The target is an acetyltransferase from an unclassified Arthrobacter.

Target sequence: MTTISESIPPTAEALTLYAAVGWTAYTRDPARLERSLAGSHLVLTARDDAGTLLGLARTVSDGESICYLQDILVAPAARRSGIGRALLQDIRHRYQQCMFLALTTDAEGTPDATGSHPFYASMGFRRHADLGLAAFGLRP

Starting nanobody, numbered sequentially along the chain: QVQLQESGGGLVQAGGSLRLSCAASGSSVSDYDVTWYRQAPGKQREWVATMFPNGNTVYASSVEGRFTLSRDNAKNTVYLQMNSLKPEDTAVYYCNLFKDAEDYWGQGTQVTVSS

This is the structural model for those sequences.
Amino acid sequence: MTTISESIPPTAEALTLYAAVGWTAYTRDPARLERSLAGSHLVLTARDDAGTLLGLARTVSDGESICYLQDILVAPAARRSGIGRALLQDIRHRYQQCMFLALTTDAEGTPDATGSHPFYASMGFRRHADLGLAAFGLRP
Amino acid sequence: QVQLQESGGGLVQAGGSLRLSCAASGSSVSDYDVTWYRQAPGKQREWVATMFPNGNTVYASSVEGRFTLSRDNAKNTVYLQMNSLKPEDTAVYYCNLFKDAEDYWGQGTQVTVSS
């Protein structure tokens, strides 16, 4: 049995999960991860009956005009259990009043896009270009 | 066309139990993510629990240990067993079938828990 909660996990648990999925930019700077979680508009956690953290999703939002899905991650051992879909479906419904729900993910044609693009499409997301938008980024 | 009918709502005393039914026609419930949502007056709709096609279940922490999903494929129906009901469980409960970016909704069934 898996339970989803609105909660910020202890930083040590979060680090373990982020490390398990290979997100080293966060694991190299634990204080940044802690501040990022604290600064999120919403943090959802998925845990098993033993209390093990299996998944996390977090958003940045004003609750009105935009919700940006910053992170969604599932422990490798818990993949294909439906946890990623449950997290994202919960977010879709919590933010259904927002004018725009957005994310960025792996570039088209990269290996990781093979999994991520069908996942988001099956959840109702469309590419920004299909919505008449272009995404611009800057690494400061 | 997929159509859903919720039933089993009603008035119950705190600590009591109800079983909600979500009966589908036009497609098999086992092909969908089947989710119960609830909405109290003046509040946002709240995700309650989901059953996946493979039978795995996920629950909101507010209902964990009290609510249980089950499925009867012969009746094409998903059930939400609600035990140890509290006044804060009072809401309209909606069944949702979701697959491939498409949602199908029932009309909702009222659950009222008196203290």
């Amino acid at each position: 049995m898996t339970t989803i909660s609105e909660s910020i996990p202890p930083t040590a648990e979060a680090l373990t999960l982020y490390a398990a999925v290979g997100w080293t930019a966060y694991t190299r700077d634990p204080a940044r991860l802690e501040r990022s979680l604290a600064g999120s508009h919403l943090v959802l956690t998925a845990r098993d009956d033993a209390g093990t953290l299996l998944g996390l999703a977090r958003t940045v939002s004003d609750g009105e005009s935009i919700c940006y899905l910053q992170d969604i991650l599932v422990a490798p051992a818990a993949r294909r259990s439906g946890i990623g879909r449950a997290l994202l479906q919960d977010i879709r419904h919590r933010y259904q009043q927002c004018m725009f729900l957005a994310l960025t993910t792996d570039a088209e044609g990269t290996p990781d896009a093979t999994g991520s693009h069908p996942f988001y499409a099956s959840m109702g997301f469309r590419r920004h270009a299909d919505l008449g938008l272009a995404a611009f980024g800057l690494r400061p | 066309q997929v159509q859903l009918q919720e039933s089993g709502g009603g008035l119950v005393q705190a600590g009591g139990s109800l079983r909600l039914s979500c009966a589908a026609s036009g497609s098999s419930v086992s092909d969908y993510d089947v989710t119960w949502y609830r909405q109290a007056p003046g509040k946002q709709r709240e995700w309650v629990a989901t059953m996946f096609p493979n039978g795995n279940t996920v629950y909101a922490s507010s209902v964990e240990g009290r609510f249980t999903l089950s499925r009867d494929n012969a009746k094409n129906t998903v059930y939400l067993q609600m035990n140890s009901l509290k006044p804060e469980d009072t809401a309209v409960y909606y069944c949702n079938l979701f697959k491939d970016a498409e949602d199908y909704w029932g009309q909702g069934t009222q659950v009222t828990v008196s203290s």

All structures and effects are computed predictions, and none has been confirmed by experiment.

## Variant 1: Y59E + D100E

If the binder is edited by Y59E + D100E, it is predicted to bind far less strongly. In the starting design, Tyr59 in CDR2 rests against target Met1 and forms backbone hydrogen bonds with target Thr2 and Ile4, while Asp100 in CDR3 only grazes target Ser122. The variant yields no reliable complex, and the loss cannot be assigned to either substitution. The starting design remains the running best.

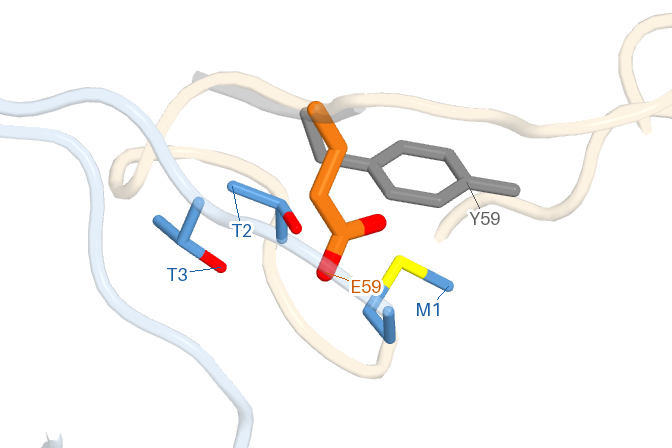
Y59E beside target Met1, Thr2 and Thr3, with the old side chain gray, the new one orange and target residues blue. The close-ups each come from a single predicted structure, whose polar contacts are dashed; the text counts only contacts that most of the models share.

## Variant 2: V34M

With V34M, the binder is expected to bind more readily. Neither valine nor methionine at this CDR1 position makes a lasting target contact. Elsewhere, binder Gln44 gains a hydrogen bond to the backbone of target Arg94 and binder Phe98 gains packing against target Arg92, while binder Ala101 loses its backbone hydrogen bond to target Ser122. The benefit is probably indirect, with the larger side chain adjusting how neighboring loops sit. V34M enters the running best.

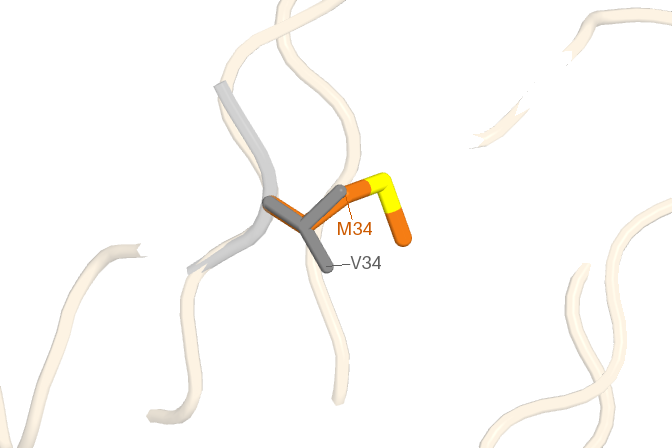
V34M, with no target residue near enough to be drawn.

## Variant 3: F98L

Taken on its own, F98L appears binding-neutral in the prediction. Phe98 in CDR3 lies against target Gln89, Arg92 and Met123, whereas the smaller leucine retains only Met123. Binder Ala101 gains packing against target Ser122, which may offset the loss. The substitution is not retained.

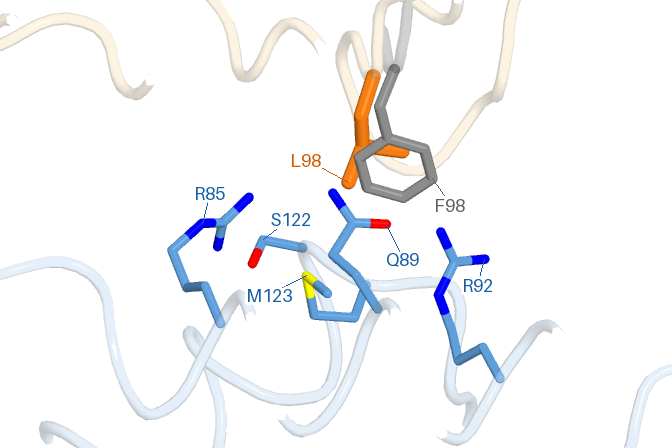
F98L among target Arg85, Gln89, Arg92, Ser122 and Met123.

## Variant 4: A101G

If the binder carries A101G, it is predicted to bind less strongly. Ala101 in CDR3 brushes target residues Ala121 through Gly124, and glycine no longer reaches Ala121. This small change explains little, although glycine may also make the loop more flexible and costlier to order. Ala101 stays.

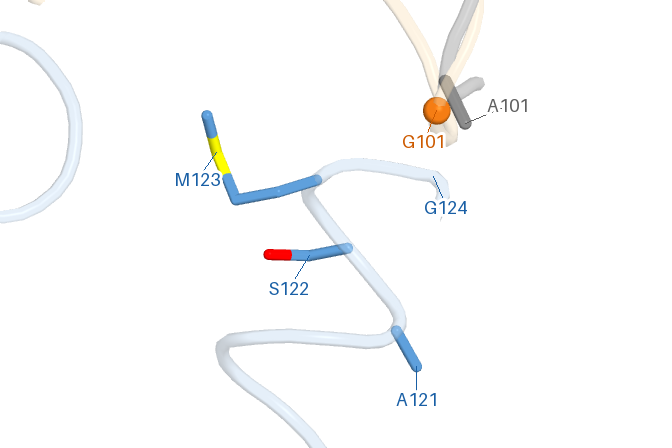
A101G next to target Ala121, Ser122, Met123 and Gly124.

## Variant 5: F52E

With F52E, the binder is expected to bind far less readily. Phe52 in CDR2 covers target Gly82 and Arg85 at the start of a helix, and with glutamate no dependable binding arrangement emerges. A carboxylate could in principle pair with that arginine, but the site seems to need the ring's broad nonpolar face. The running best keeps Phe52.

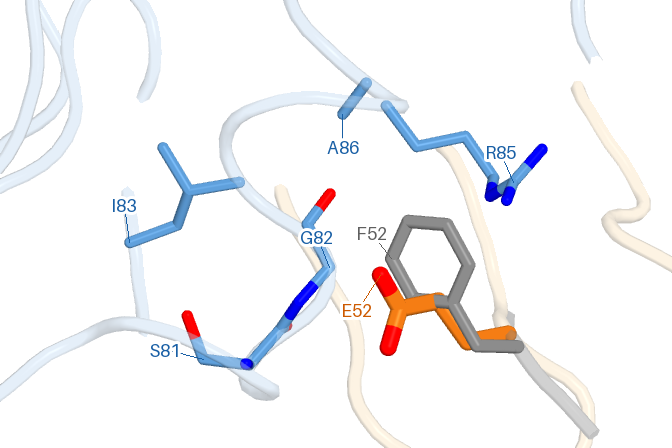
F52E near target Ser81, Gly82, Ile83, Arg85 and Ala86.

## Variant 6: F98M

On its own, F98M appears to disfavor modelled binding. Methionine keeps the contact with target Met123 but gives up Gln89 and Arg92. Binder Asp33 and Thr50 gain hydrogen bonds to target Gln89, while binder Gln44 loses its bond to target Arg94. Leucine sheds the same packing without penalty, so the difference may lie in methionine's flexibility or in these secondary shifts. Phe98 stays.

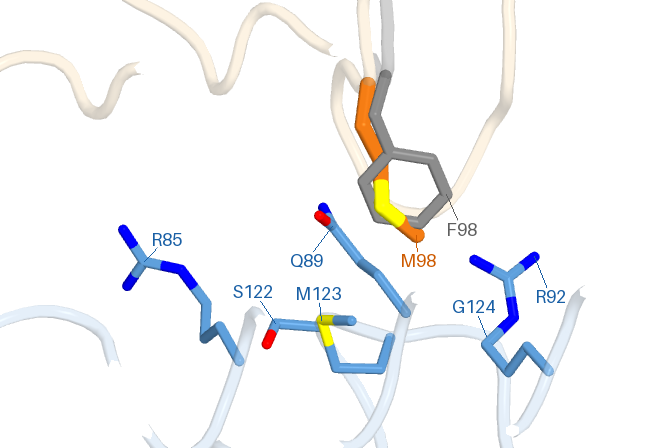
F98M among target Arg85, Gln89, Arg92 and Ser122 through Gly124.

## Variant 7: V58I

If V58I is introduced, the binder is predicted to bind more strongly. Val58 in CDR2 sits against Thr2 and Ile4 of the target's first strand and Ala86 of a helix. Isoleucine preserves these contacts and extends to target Gly82 and Ile83. Its extra carbon likely fills nonpolar space between strand and helix while keeping valine's branched shape. V58I joins V34M in the running best.

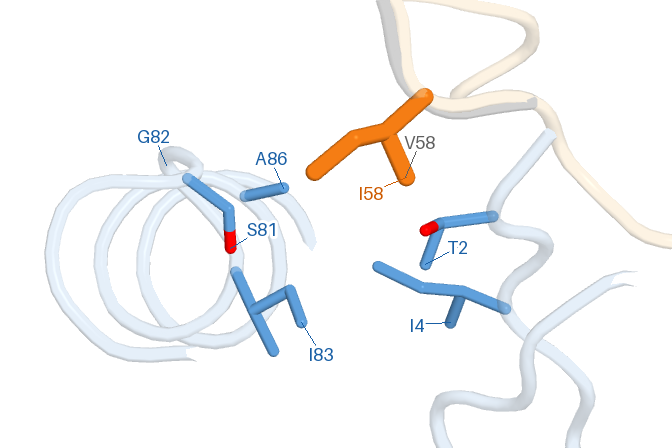
V58I with target Thr2, Ile4, Ser81, Gly82, Ile83 and Ala86.

## Variant 8: Y59R + F98Y

With Y59R + F98Y, the binder is expected to bind far less readily. Arg59 preserves tyrosine's packing on target Met1 and its backbone bonds to Thr2 and Ile4. Tyr98 keeps target Arg92 and Met123, trades Gln89 for Ser122, and hydrogen bonds to the backbone of Met123 and Gly124. These contacts do not account for so large a loss, and neither substitution is isolated. Both are dropped.

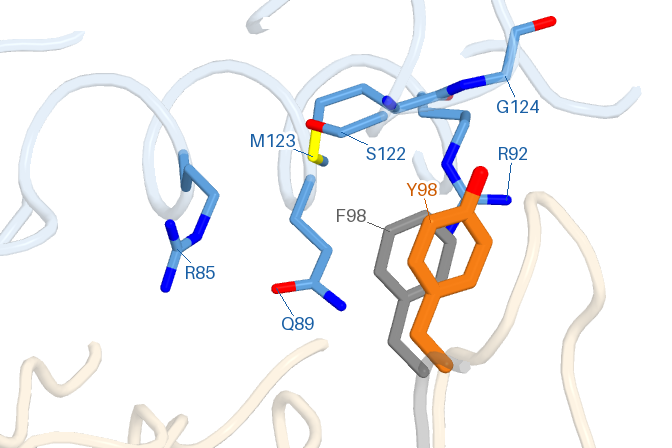
F98Y among target Arg85, Gln89, Arg92 and Ser122 through Gly124.

## Variant 9: D33L

Taken alone, D33L appears to disfavor predicted binding strongly. Asp33 in CDR1 forms a salt bridge with target Arg85. Leucine is similar in size but cannot pair with the charge, which plausibly explains why no reliable complex is obtained. Asp33 stays.

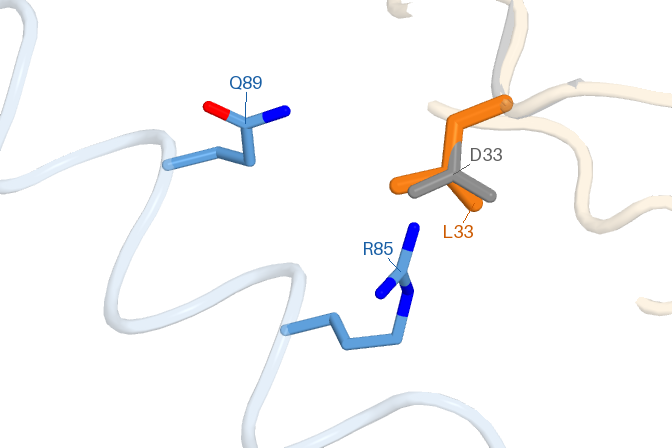
D33L laid onto the earlier design's pose, beside target Arg85 and Gln89.

## Variant 10: N56L

If the binder is edited by N56L, it is predicted to bind far less strongly. Asn56 in CDR2 only skims target Arg80 and Ser81, whereas leucine presses against Ser81. The added contact does not explain the decline, though a hydrophobic group may be poorly suited to this polar target loop. The running best is unchanged.

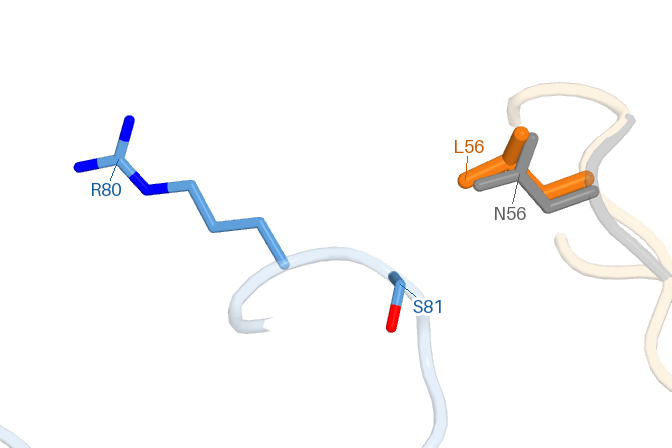
N56L next to target Arg80 and Ser81.

## Variant 11: Y59V

With Y59V, the binder is expected to bind less readily. Valine still contacts target Met1 and keeps the backbone hydrogen bonds to Thr2 and Ile4. The contact pattern therefore offers no explanation, but the tyrosine ring may cover Met1 more fully or support the binder's own strand. Tyr59 stays.

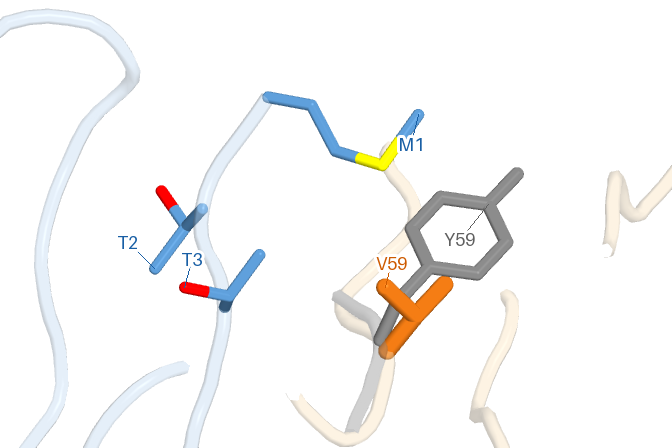
Y59V beside target Met1, Thr2 and Thr3.

## Variant 12: T57I + A101G

Taken together, T57I + A101G appear to disfavor modelled binding. Position 57 in CDR2 only grazes target Thr2, as either threonine or isoleucine. Gly101 again loses the light contact with target Ala121, while binder Trp47 gains packing on target Ala86. A101G was unfavorable alone and could account for the decline, leaving the effect of T57I unresolved. Neither is retained.

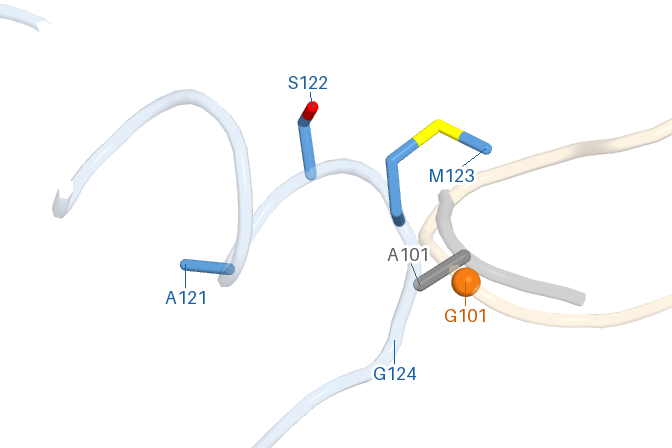
A101G next to target Ala121 through Gly124.

## Variant 13: Y59T

If the binder carries Y59T, it is predicted to bind less strongly. Threonine maintains the backbone bonds to target Thr2 and Ile4 but loses the packing on Met1. Valine keeps that contact and also falls short, suggesting that a small branched side chain cannot replace the ring even when strand pairing survives. The running best keeps Tyr59.

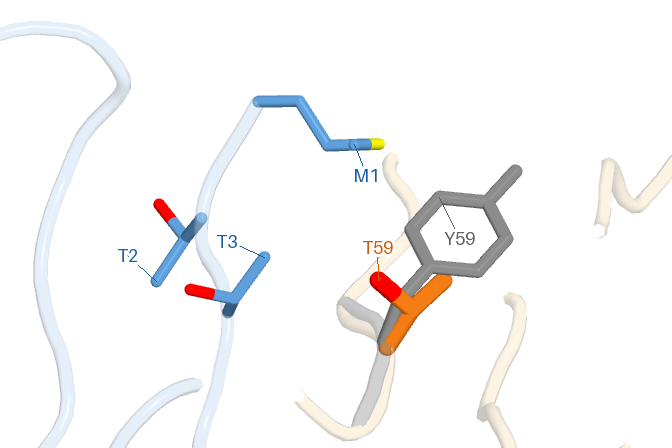
Y59T beside target Met1, Thr2 and Thr3.

## Variant 14: D33G

With D33G, the binder is expected to bind far less readily. Glycine removes the carboxylate that pairs with target Arg85, and no dependable complex results. Since leucine and glycine fare alike, the missing charge is a likelier cause than crowding. Asp33 stays.

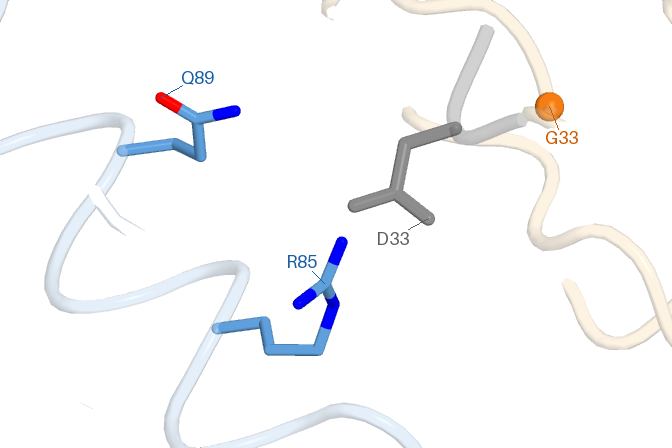
D33G laid onto the earlier design's pose, beside target Arg85 and Gln89.

## Variant 15: T57I + F98L

As a pair, T57I + F98L appear to favor predicted binding. Ile57 remains in marginal contact with target Thr2, and Leu98 holds target Arg92 and Met123 while releasing Gln89. That glutamine now hydrogen bonds to binder Asp33 and to binder Tyr37, which also bonds to its backbone and gives up a bond to target His93.

The smaller residue at 98 may leave room for this polar network. However, F98L was neutral before V58I was present and T57I is never tested alone, so the gain belongs to the pair. Both enter the running best.

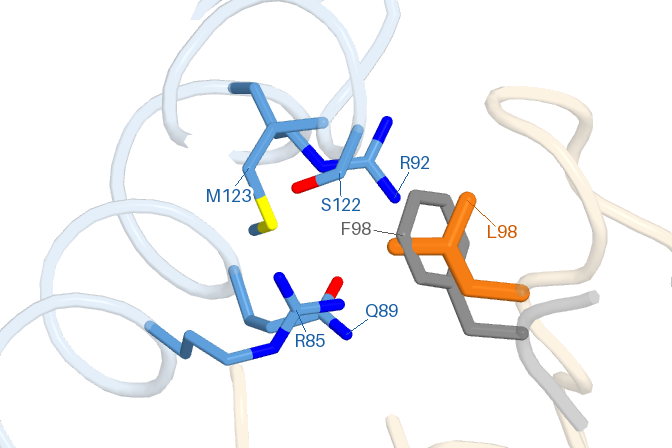
F98L among target Arg85, Gln89, Arg92, Ser122 and Met123.

## Variant 16: D33L

If D33L is introduced into the updated running best, the binder is predicted to bind far less strongly. Asp33 now provides both the salt bridge to target Arg85 and a hydrogen bond to target Gln89. Leucine can supply neither, and again no reliable complex is found. Asp33 stays.

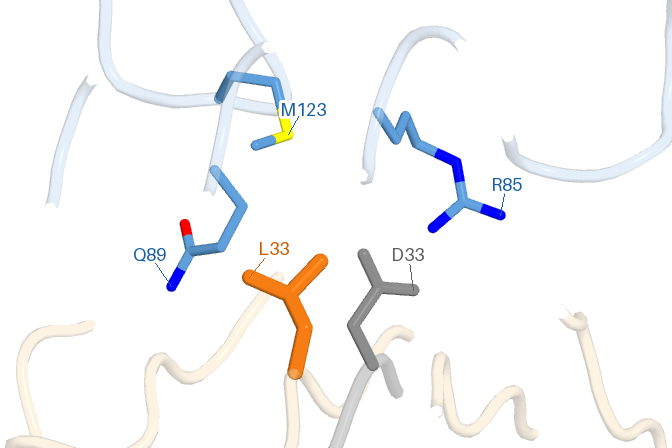
D33L near target Arg85, Gln89 and Met123.

## Variant 17: A101P

With A101P, the binder is expected to bind far less readily. Ala101 now rests against target Ser122, and the proline variant has no well-defined placement on the target. Proline restricts the backbone and lacks an amide hydrogen, so it may distort CDR3. Together with the glycine result, this suggests sensitivity to loop conformation. Ala101 stays.

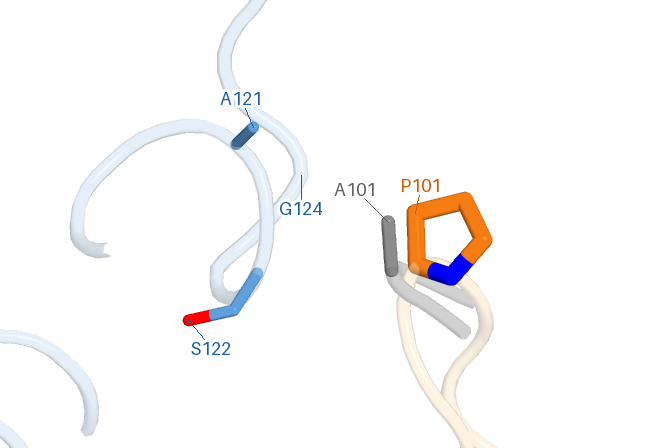
A101P next to target Ala121, Ser122 and Gly124.

## Variant 18: T35L

Taken on its own, T35L appears to disfavor modelled binding. Thr35 in CDR1 lightly touches target Gln89, whereas leucine packs against it. Binder Tyr37 loses its hydrogen bond to the Gln89 backbone, and binder Trp47 loses contact with target Ala86 and Gln89. The added bulk probably displaces these neighbors from the helix. Thr35 stays.

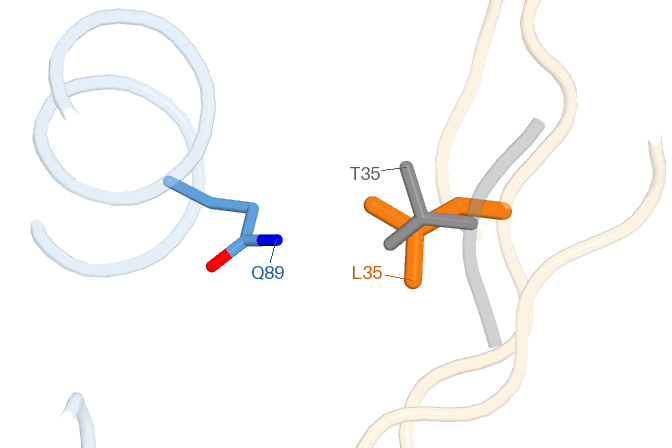
T35L beside target Gln89.

## Overall best design

The overall best carries V34M + T57I + V58I + F98L. It has a confidently modelled interface and is predicted to bind far better than the starting design.

Final sequence: QVQLQESGGGLVQAGGSLRLSCAASGSSVSDYDMTWYRQAPGKQREWVATMFPNGNIIYASSVEGRFTLSRDNAKNTVYLQMNSLKPEDTAVYYCNLLKDAEDYWGQGTQVTVSS

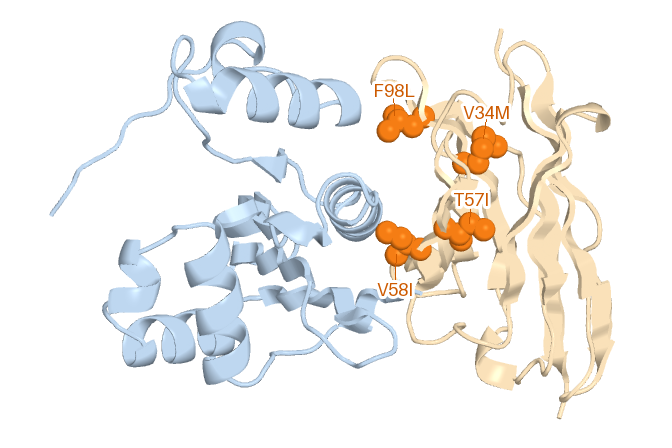
The final complex, with the target pale blue, the binder pale orange and side chains that differ from the start as orange spheres.

## What the predictions favor

The predictions favor a binder that pairs with the target's first strand and covers the helix carrying Arg85 and Gln89. Along the strand, binder Tyr59 and Ser61 bond to the backbone of target Ile4, and binder Ile58 fills the nonpolar space beside the helix. On the helix, binder Asp33 supplies a negative charge for target Arg85, with the aromatic Phe52 alongside. Target Gln89 takes hydrogen bonds from binder Asp33 and Tyr37, and binder Asn56 bonds to the backbone of target Ser81. Binder Gln44, Trp47, Glu64, Trp105 and Asp103, the last paired with target Arg92, add contacts that no substitution tests.

Against target Met123, binder position 98 suits phenylalanine or leucine, with leucine favored in combination with Ile57. Met34 appears to help indirectly. The changes to avoid in the binder are removal of the charge at 33, glutamate at 52, leucine at 35 or 56, small branched residues at 59, methionine at 98, and glycine or proline at 101.